Fitting a nanobody to the surface of RuvC

How does a binder satisfy a surface that mixes exposed backbone, hydrophobic side chains and charges of both signs? That is the problem posed by this site on the crossover junction endodeoxyribonuclease RuvC, from a candidate-phylum bacterium, where beta strands lie beside a helix.

The target sequence is: MHILGIDCGLSATGYAILRDGCVASNGIIKTDKDNSLASRINTIYLGIKEIVDREKPDLTVIESLFFGKNLKTLVSLAHARGVILLATHNTRIYEVTPAEVKKAVTGNGRASKQQVRYMVERLLNIPHGISEHIVDACACALWGQWKMKQS

The starting binder is a nanobody with this sequence: QVQLVESGGGLVQAGGSLTLSCVASGRPSSLNTMGWFRQAPGKEREFVAAIDLSDGSTNYADSVKGRFTISRDDAKNTVYLQMNSLKPEETAVYYCAASHVVLGEWKPEDIKYWGQGTQVTVSS

Here is the predicted structure of the unmutated complex.
Amino acid sequence: MHILGIDCGLSATGYAILRDGCVASNGIIKTDKDNSLASRINTIYLGIKEIVDREKPDLTVIESLFFGKNLKTLVSLAHARGVILLATHNTRIYEVTPAEVKKAVTGNGRASKQQVRYMVERLLNIPHGISEHIVDACACALWGQWKMKQS
Amino acid sequence: QVQLVESGGGLVQAGGSLTLSCVASGRPSSLNTMGWFRQAPGKEREFVAAIDLSDGSTNYADSVKGRFTISRDDAKNTVYLQMNSLKPEETAVYYCAASHVVLGEWKPEDIKYWGQGTQVTVSS
């Protein structure tokens, strides 16, 4: 089972591929805020497409939109999210809330960012200090792993 | 599609210097990273250096740290590898590499785009 977890963001999108409970691949797609929106979302699309074509994930896990953010952040997230959905459309896609991810990773849907990072690093045997974007992508992928075990 | 063309290879004496160039064309503005691998005769392709095109941060193989420098010219979509204090064991074909992703680990099988390679020969 290859699971793609994605932390969507217009400036930085993190990804992680889980294979058999291990991180097989991870990375970040960055865009320049001084470039046009069209150029920025094209960069995200091409990066995610490169990953999907190489890794051929069985399922993709991304966070749903969360209305507790300000409007500028929501619009920015929606742009990135749209092209990510397009790039992953041939995979099985799960959309999850932050609370669902936190509960799957830590057992507590109201866990802090620090608690999530601790559990991600422990569960996946990854070194402390990796990018928060990669941690959040790993957490989404871990939710996918737990979902498939319940099926 | 992105195309990568290397230049600057050649023959140099041990302890000498060379600068390699790699020009990206096609749709290079969407690349997040460019870098260099090398392949000595009878050996597997190995990582040399990479630069994150978003922030200019660099990463080097341990064997070349302090001697090799990767840099860029964004206006020309060009990346350079300055190689100083060259050793005979660094004789290899040097390949330019690029990806739309800043990869957590630099493996040949994960690289999206390759150049054709340029020969570097270091004589003793």

Residues are numbered sequentially along each chain, not by an antibody scheme. All structures and binding changes here are computational predictions, and none has been checked by experiment. Each trial is made from and compared with the parent sequence, meaning the best design so far.

Trial 1. What happens on changing Lys112 to Ala in the binder's CDR3 loop?

Result: The change is computed to be favorable. Lys112 rests against Glu50 of the target helix without forming a salt bridge, and Ala keeps that contact. The contacts do not explain the gain, though a methyl group may cost less to hold in place than a long, charged chain. Ala112 joins the parent sequence.

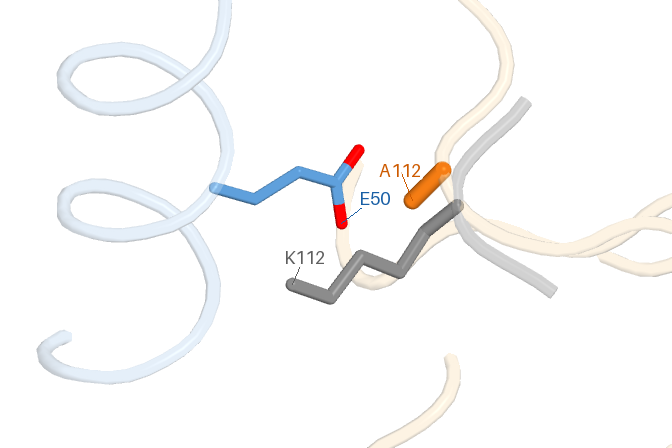
Lys112 to Ala beside target Glu50, with the old side chain gray, the new one orange and target residues blue. Each close-up shows one of several predicted models, with close polar atoms joined by dashes; the text goes by what most predictions agree on, which may be fewer bonds.

Trial 2. How does the binder fare with Leu103 to Pro and Gly104 to Gln, both in CDR3?

Result: It is a better predicted binder. Pro103, like Leu, only grazes target Tyr15, Asn26 and Gly27. Gln104 keeps the backbone hydrogen bond to target Asn26 and adds packing against Asn26 and Ile134, while binder Val101 loses contact with target Gly27. The added packing or a stiffer loop could be responsible, but the two changes are not separated. Both are carried forward.

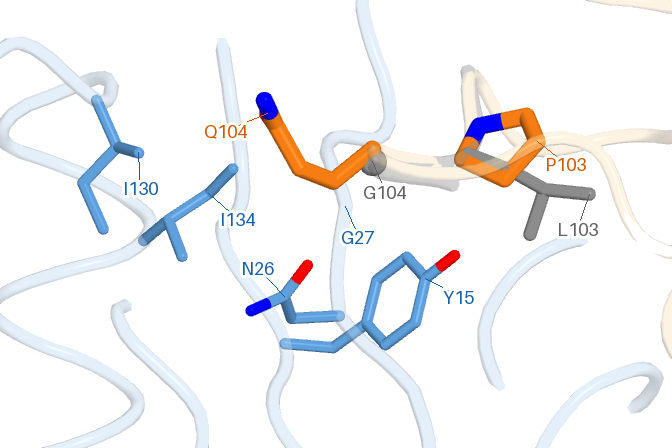
Leu103 to Pro and Gly104 to Gln near target Tyr15, Asn26, Gly27 and Ile134.

Trial 3. What follows from Ser54 to Tyr in CDR2 together with Val101 to Trp in CDR3?

Result: The pair gives a large predicted loss and is set aside. Binder Tyr54 extends its contact from target Lys30 to Thr31 and Asp32. Val101 sits between strand and helix, against target Tyr15, Ile29, Gly47 and Ile51. Trp keeps these, reaches Glu50 and hydrogen bonds to Tyr15. However, binder Ser99 and His100 lose their hydrogen bonds to target Glu50, and Asp110 loses its backbone bond to target Arg54. The bulky ring may displace the loop.

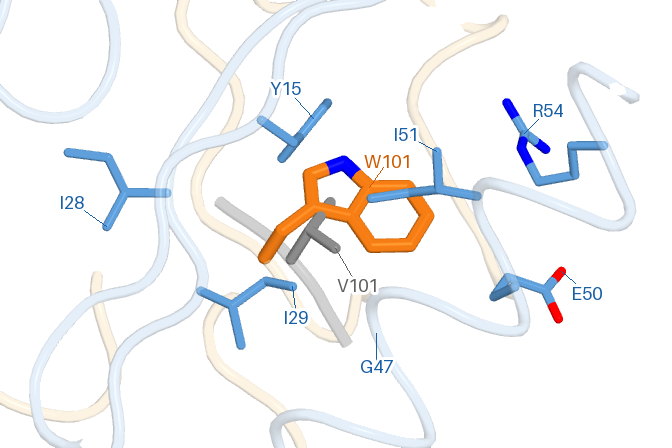
Val101 to Trp among target Tyr15, Ile29, Gly47, Glu50 and Ile51.

Trial 4. What is the effect of Asp55 to Glu in CDR2 and Ser99 to Asn in CDR3?

Result: Predicted binding is about the same, so the parent sequence stays. Binder Glu55 preserves the salt bridge to target Lys30. Asn99 hydrogen bonds to target Glu50 as Ser does, and both it and binder Val101 now lie against that glutamate. Each replacement seems to do the same chemical job as the original.

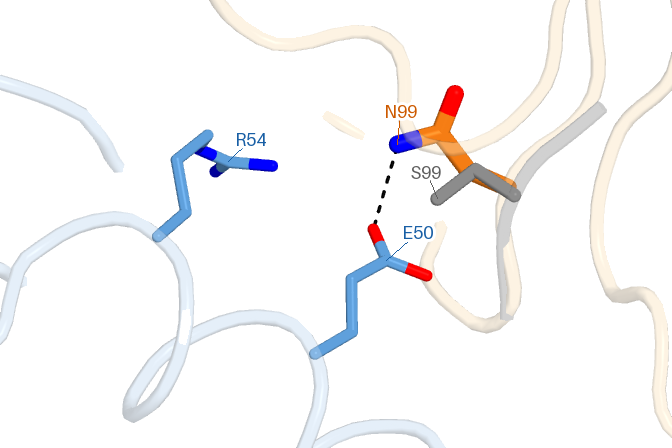
Ser99 to Asn beside target Glu50 and Arg54.

Trial 5. How does CDR3 respond to Ser99 to Phe and Asp110 to Tyr?

Result: The combination is computed to be strongly unfavorable and is dropped. Phe99 has no hydroxyl for target Glu50 and hardly reaches it. Tyr110 keeps the backbone bond to target Arg54 but gives up the salt bridge. It lies against target Ser25 and bonds to the backbone of Ala24, which loses its bond from binder Lys107. Either lost side-chain interaction with the helix could matter.

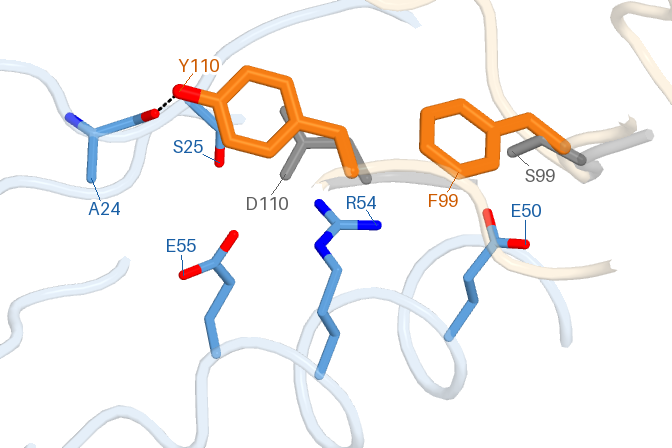
Ser99 to Phe and Asp110 to Tyr near target Ala24, Ser25, Glu50 and Arg54.

Trial 6. What about Asp55 to Glu paired with Asp110 to Phe?

Result: The pair is computed to be neutral and is not kept. Binder Glu55 retains the salt bridge to target Lys30 and adds packing. Phe110 loses the salt bridge to target Arg54 but keeps the backbone bond and lies against Ala24, Ser25 and Arg54. Binder Lys107 again loses its bond to Ala24. New packing and the removal of a negative charge near target Glu55 may compensate. Since a ring is tolerated here, Phe99 becomes the likelier cause of the previous loss.

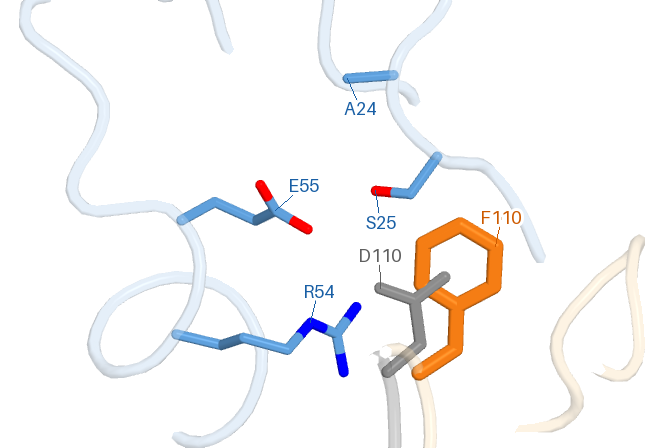
Asp110 to Phe with target Ala24, Ser25, Arg54 and Glu55.

Trial 7. What comes of Val102 to Leu and Pro103 to Leu in CDR3?

Result: There is no clear predicted change, and the parent sequence stands. Leu102 maintains the backbone hydrogen bond with target Ile28 and adds contact with Lys30. Leu103, like Pro, makes only glancing contact. Restoring Leu103 at no evident cost hints that Gln104 matters more in trial 2, although the change at 102 clouds the comparison.

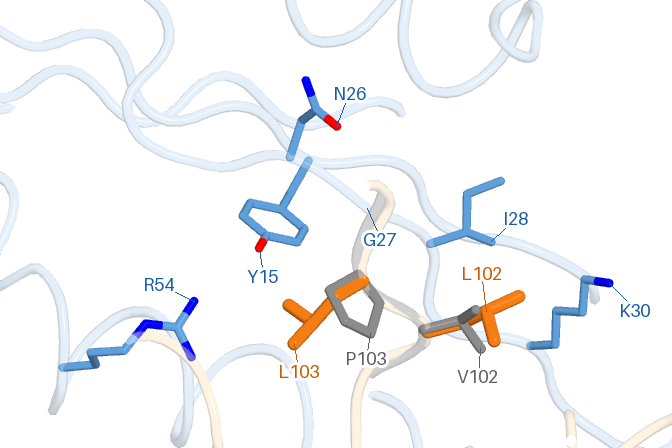
Val102 to Leu and Pro103 to Leu near target Tyr15, Asn26, Ile28 and Lys30.

Trial 8. How does Pro103 to Arg perform alone?

Result: It is computed to be neutral and is not adopted. Where Pro skims the surface, Arg hydrogen bonds to target Tyr15 and forms salt bridges with Glu50 and Glu55. Meanwhile binder Asp110 loses its salt bridge and backbone bond to target Arg54, and binder Glu109 takes up a backbone bond there. The new interactions may simply offset the lost ones.

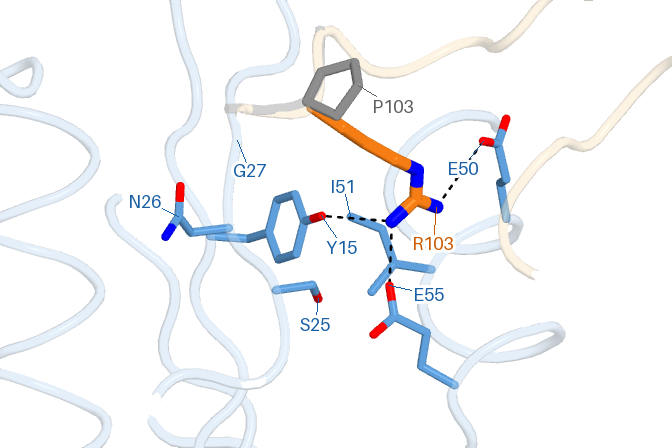
Pro103 to Arg with target Tyr15, Glu50 and Glu55.

Trial 9. What do Ser99 to Lys and Glu109 to Tyr do in CDR3?

Result: They make a much poorer predicted binder and are discarded. Lys99 replaces the serine's hydrogen bond to target Glu50 with a salt bridge and packing. Glu109 scarcely contacts target Arg54, whereas Tyr109 forms a backbone bond to it, and binder Asp110 loses its own. Lys may be too long for this position despite its complementary charge, but Tyr109 could also contribute.

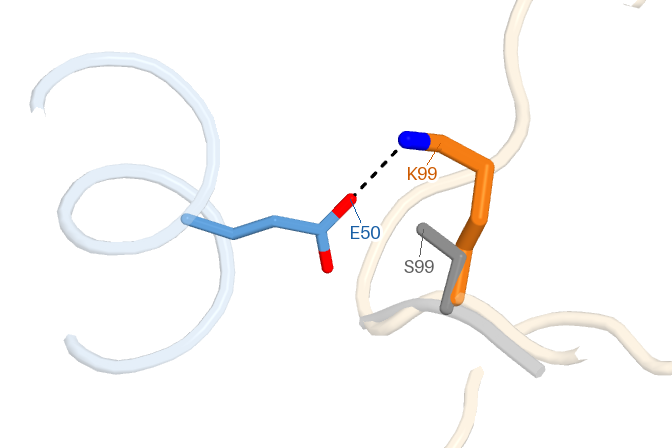
Ser99 to Lys beside target Glu50.

Trial 10. What happens with Ser30 to Leu in CDR1 and Val101 to Ile in CDR3?

Result: There is a predicted loss, so neither is kept. Binder Ser30 only brushes the target helix, while Leu settles against its Asn42 and Leu46. Ile101 touches the same target residues as Val. The contacts give no clear reason for the loss, though the extra carbon at 101 might crowd a close fit.

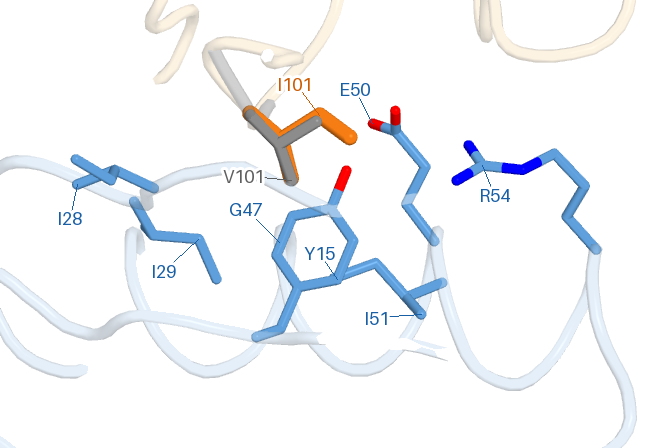
Val101 to Ile among target Tyr15, Ile29, Gly47 and Ile51.

Trial 11. What is the effect of Val102 to Arg by itself?

Result: It is computed to be strongly unfavorable, and Val stays. Val102 pairs its backbone with that of target Ile28. The Arg variant cannot be placed reliably on the target, so its contacts are unknown. A long, charged side chain might disturb the pairing, but this is conjecture.

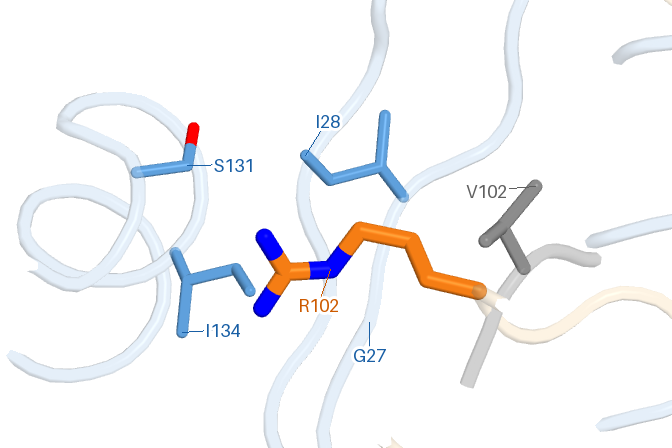
Val102 to Arg, with the variant laid onto the parent sequence's pose, near target Gly27, Ile28, Ser131 and Ile134.

Trial 12. How does the binder fare with Ser30 to Asn?

Result: Predicted binding is essentially unchanged, and the parent sequence is retained. Asn turns the serine's faint contact into hydrogen bonds with target Asn42 and Thr43 and packing against Thr43 and Leu46. These bonds may do little more than replace bonds to water.

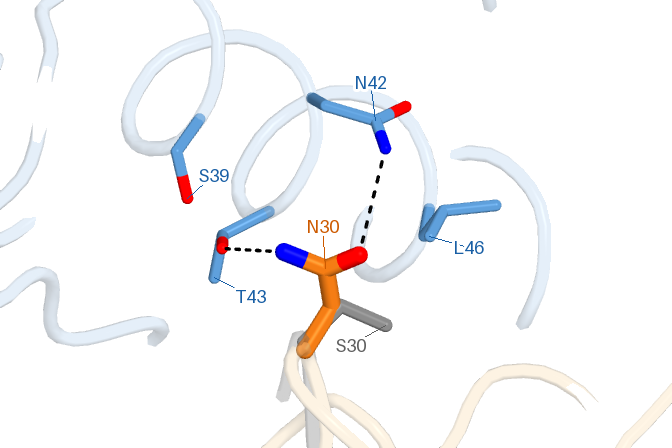
Ser30 to Asn beside target Asn42, Thr43 and Leu46.

Trial 13. What follows from Ser30 to Asp with Val101 to Phe?

Result: The predicted loss is large, and the pair is dropped. Binder Asp30 gains a hydrogen bond to target Asn42 and contact with Leu46. Phe101 touches target Tyr15, Glu50 and Ile51 but loses the valine's contacts with Ile29 and Gly47. Target Glu50 also loses its bond to binder Ser99 and its contact with Ala112. As with Trp, a ring at 101 appears to upset its neighbors.

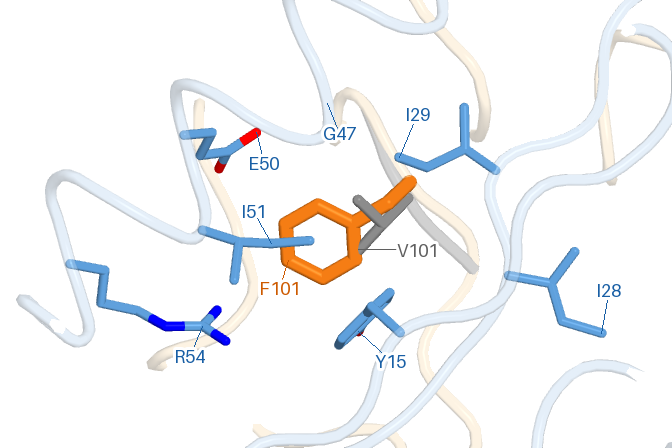
Val101 to Phe among target Tyr15, Ile29, Gly47, Glu50 and Ile51.

Trial 14. What does Ser99 to His do alone?

Result: It yields a much poorer predicted binder, so Ser stays. His makes only marginal contact with target Glu50 and Arg54. The serine's hydrogen bond to Glu50 disappears, as does the one from the backbone of binder His100. Taken with Asn, Phe and Lys, this suggests that position 99 needs a compact hydrogen-bond donor.

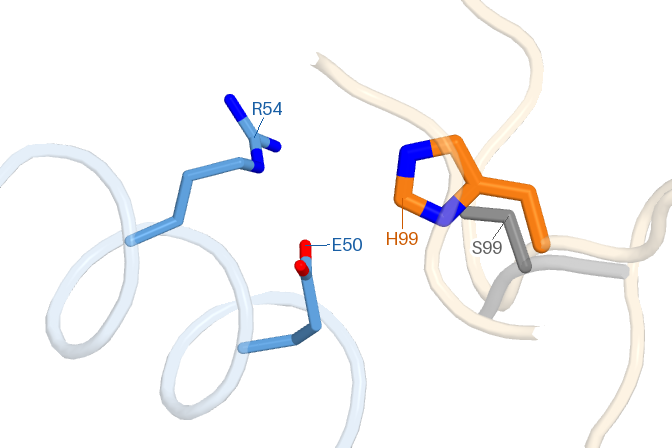
Ser99 to His beside target Glu50 and Arg54.

Trial 15. How does CDR3 respond to His100 to Ile and Pro103 to Asn?

Result: The pair is computed to be strongly unfavorable and is set aside. His100 lies against target Leu46 and Glu50 and bonds to Glu50 through its backbone. Ile keeps Leu46 and gains Gly47 but lets go of Glu50, which also loses its bond to binder Ser99. Binder Val101 trades target Gly47 for Gly27, and Asn103 gains a hydrogen bond to target Tyr15. The broken bonds to Glu50 are a plausible cause, though neither change is tested alone.

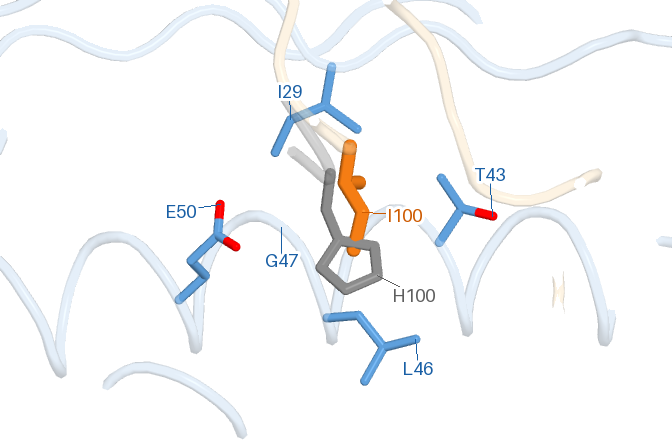
His100 to Ile near target Leu46, Gly47 and Glu50.

Trial 16. What comes of Val102 to Thr and Pro103 to Ile?

Result: A large predicted loss follows, and neither is kept. Thr102 retains the backbone bond with target Ile28, and Ile103 merely grazes target Asn26, so the contacts do not account for it. Position 102 may prefer a nonpolar side chain, which would fit the Leu and Arg variants, but Ile103 cannot be excluded.

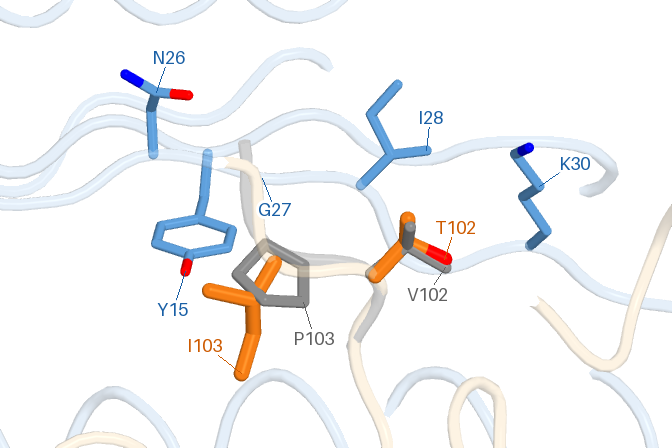
Val102 to Thr and Pro103 to Ile near target Asn26, Gly27, Ile28 and Lys30.

Trial 17. What is the effect of Val101 to Tyr by itself?

Result: The variant is a much poorer predicted binder, and Val stays. Like Phe, Tyr touches target Tyr15, Glu50 and Ile51 and loses Ile29 and Gly47. It hydrogen bonds to target Arg54, and binder His100 and Tyr113 gain bonds to Glu50. Yet binder Ser99 loses its bond to Glu50, and Asp110 its salt bridge to Arg54. This isolated change supports the inference that rings are too large here.

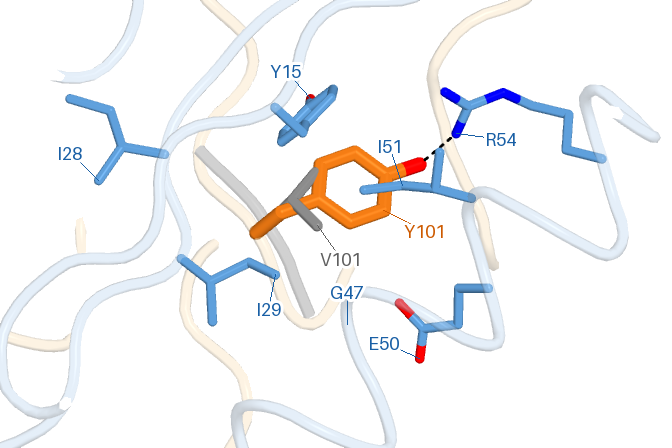
Val101 to Tyr among target Tyr15, Ile29, Glu50, Ile51 and Arg54.

Trial 18. What happens with Ser54 to Arg in CDR2?

Result: The change is computed to be neutral and is not adopted. Like Ser, the binder's Arg rests against target Lys30, and it adds hydrogen bonds to that residue's backbone and to target Thr43. The cost of ordering a flexible, positive side chain near a lysine may cancel their benefit.

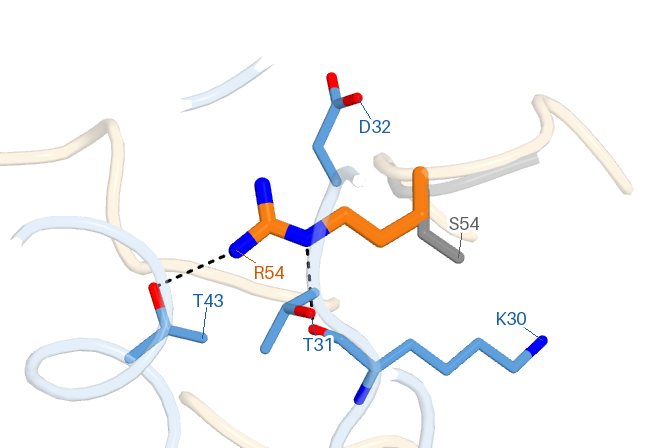
Ser54 to Arg with target Lys30, Thr31, Asp32 and Thr43.

The best design overall comes from trial 2 and carries Leu103 to Pro, Gly104 to Gln and Lys112 to Ala. It is a far better predicted binder than the starting nanobody, and its interface is modelled with confidence.

Its sequence is: QVQLVESGGGLVQAGGSLTLSCVASGRPSSLNTMGWFRQAPGKEREFVAAIDLSDGSTNYADSVKGRFTISRDDAKNTVYLQMNSLKPEETAVYYCAASHVVPQEWKPEDIAYWGQGTQVTVSS

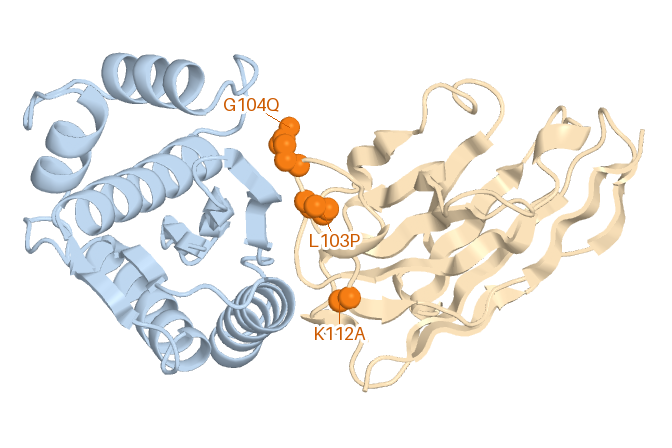
The whole final complex, with the target pale blue, the binder pale orange and the side chains that differ from the start as orange spheres.

For this target, the predictions favor a CDR3 that pairs its backbone with the strand at Asn26 and Ile28 while holding the helix at Glu50. At the center, they favor a small hydrogen-bond donor such as Ser or Asn at binder position 99, His at 100, Val at 101 and a nonpolar Val or Leu at 102. Around these, they favor Pro103 with Gln104, and Ala over Lys at 112. Acidic binder residues at 52 and 55 meet target Lys30, although removing those charges is untested.

Binder positions 30, 54, 103 and 110 tolerate some replacements, but extra contacts there bring no predicted gain. The predictions argue against enlarging 101, placing long or aromatic side chains at 99, or making 102 polar or charged. Every variant modelled without the hydrogen bond from position 99 to target Glu50 is a much poorer predicted binder, whatever contacts it adds elsewhere.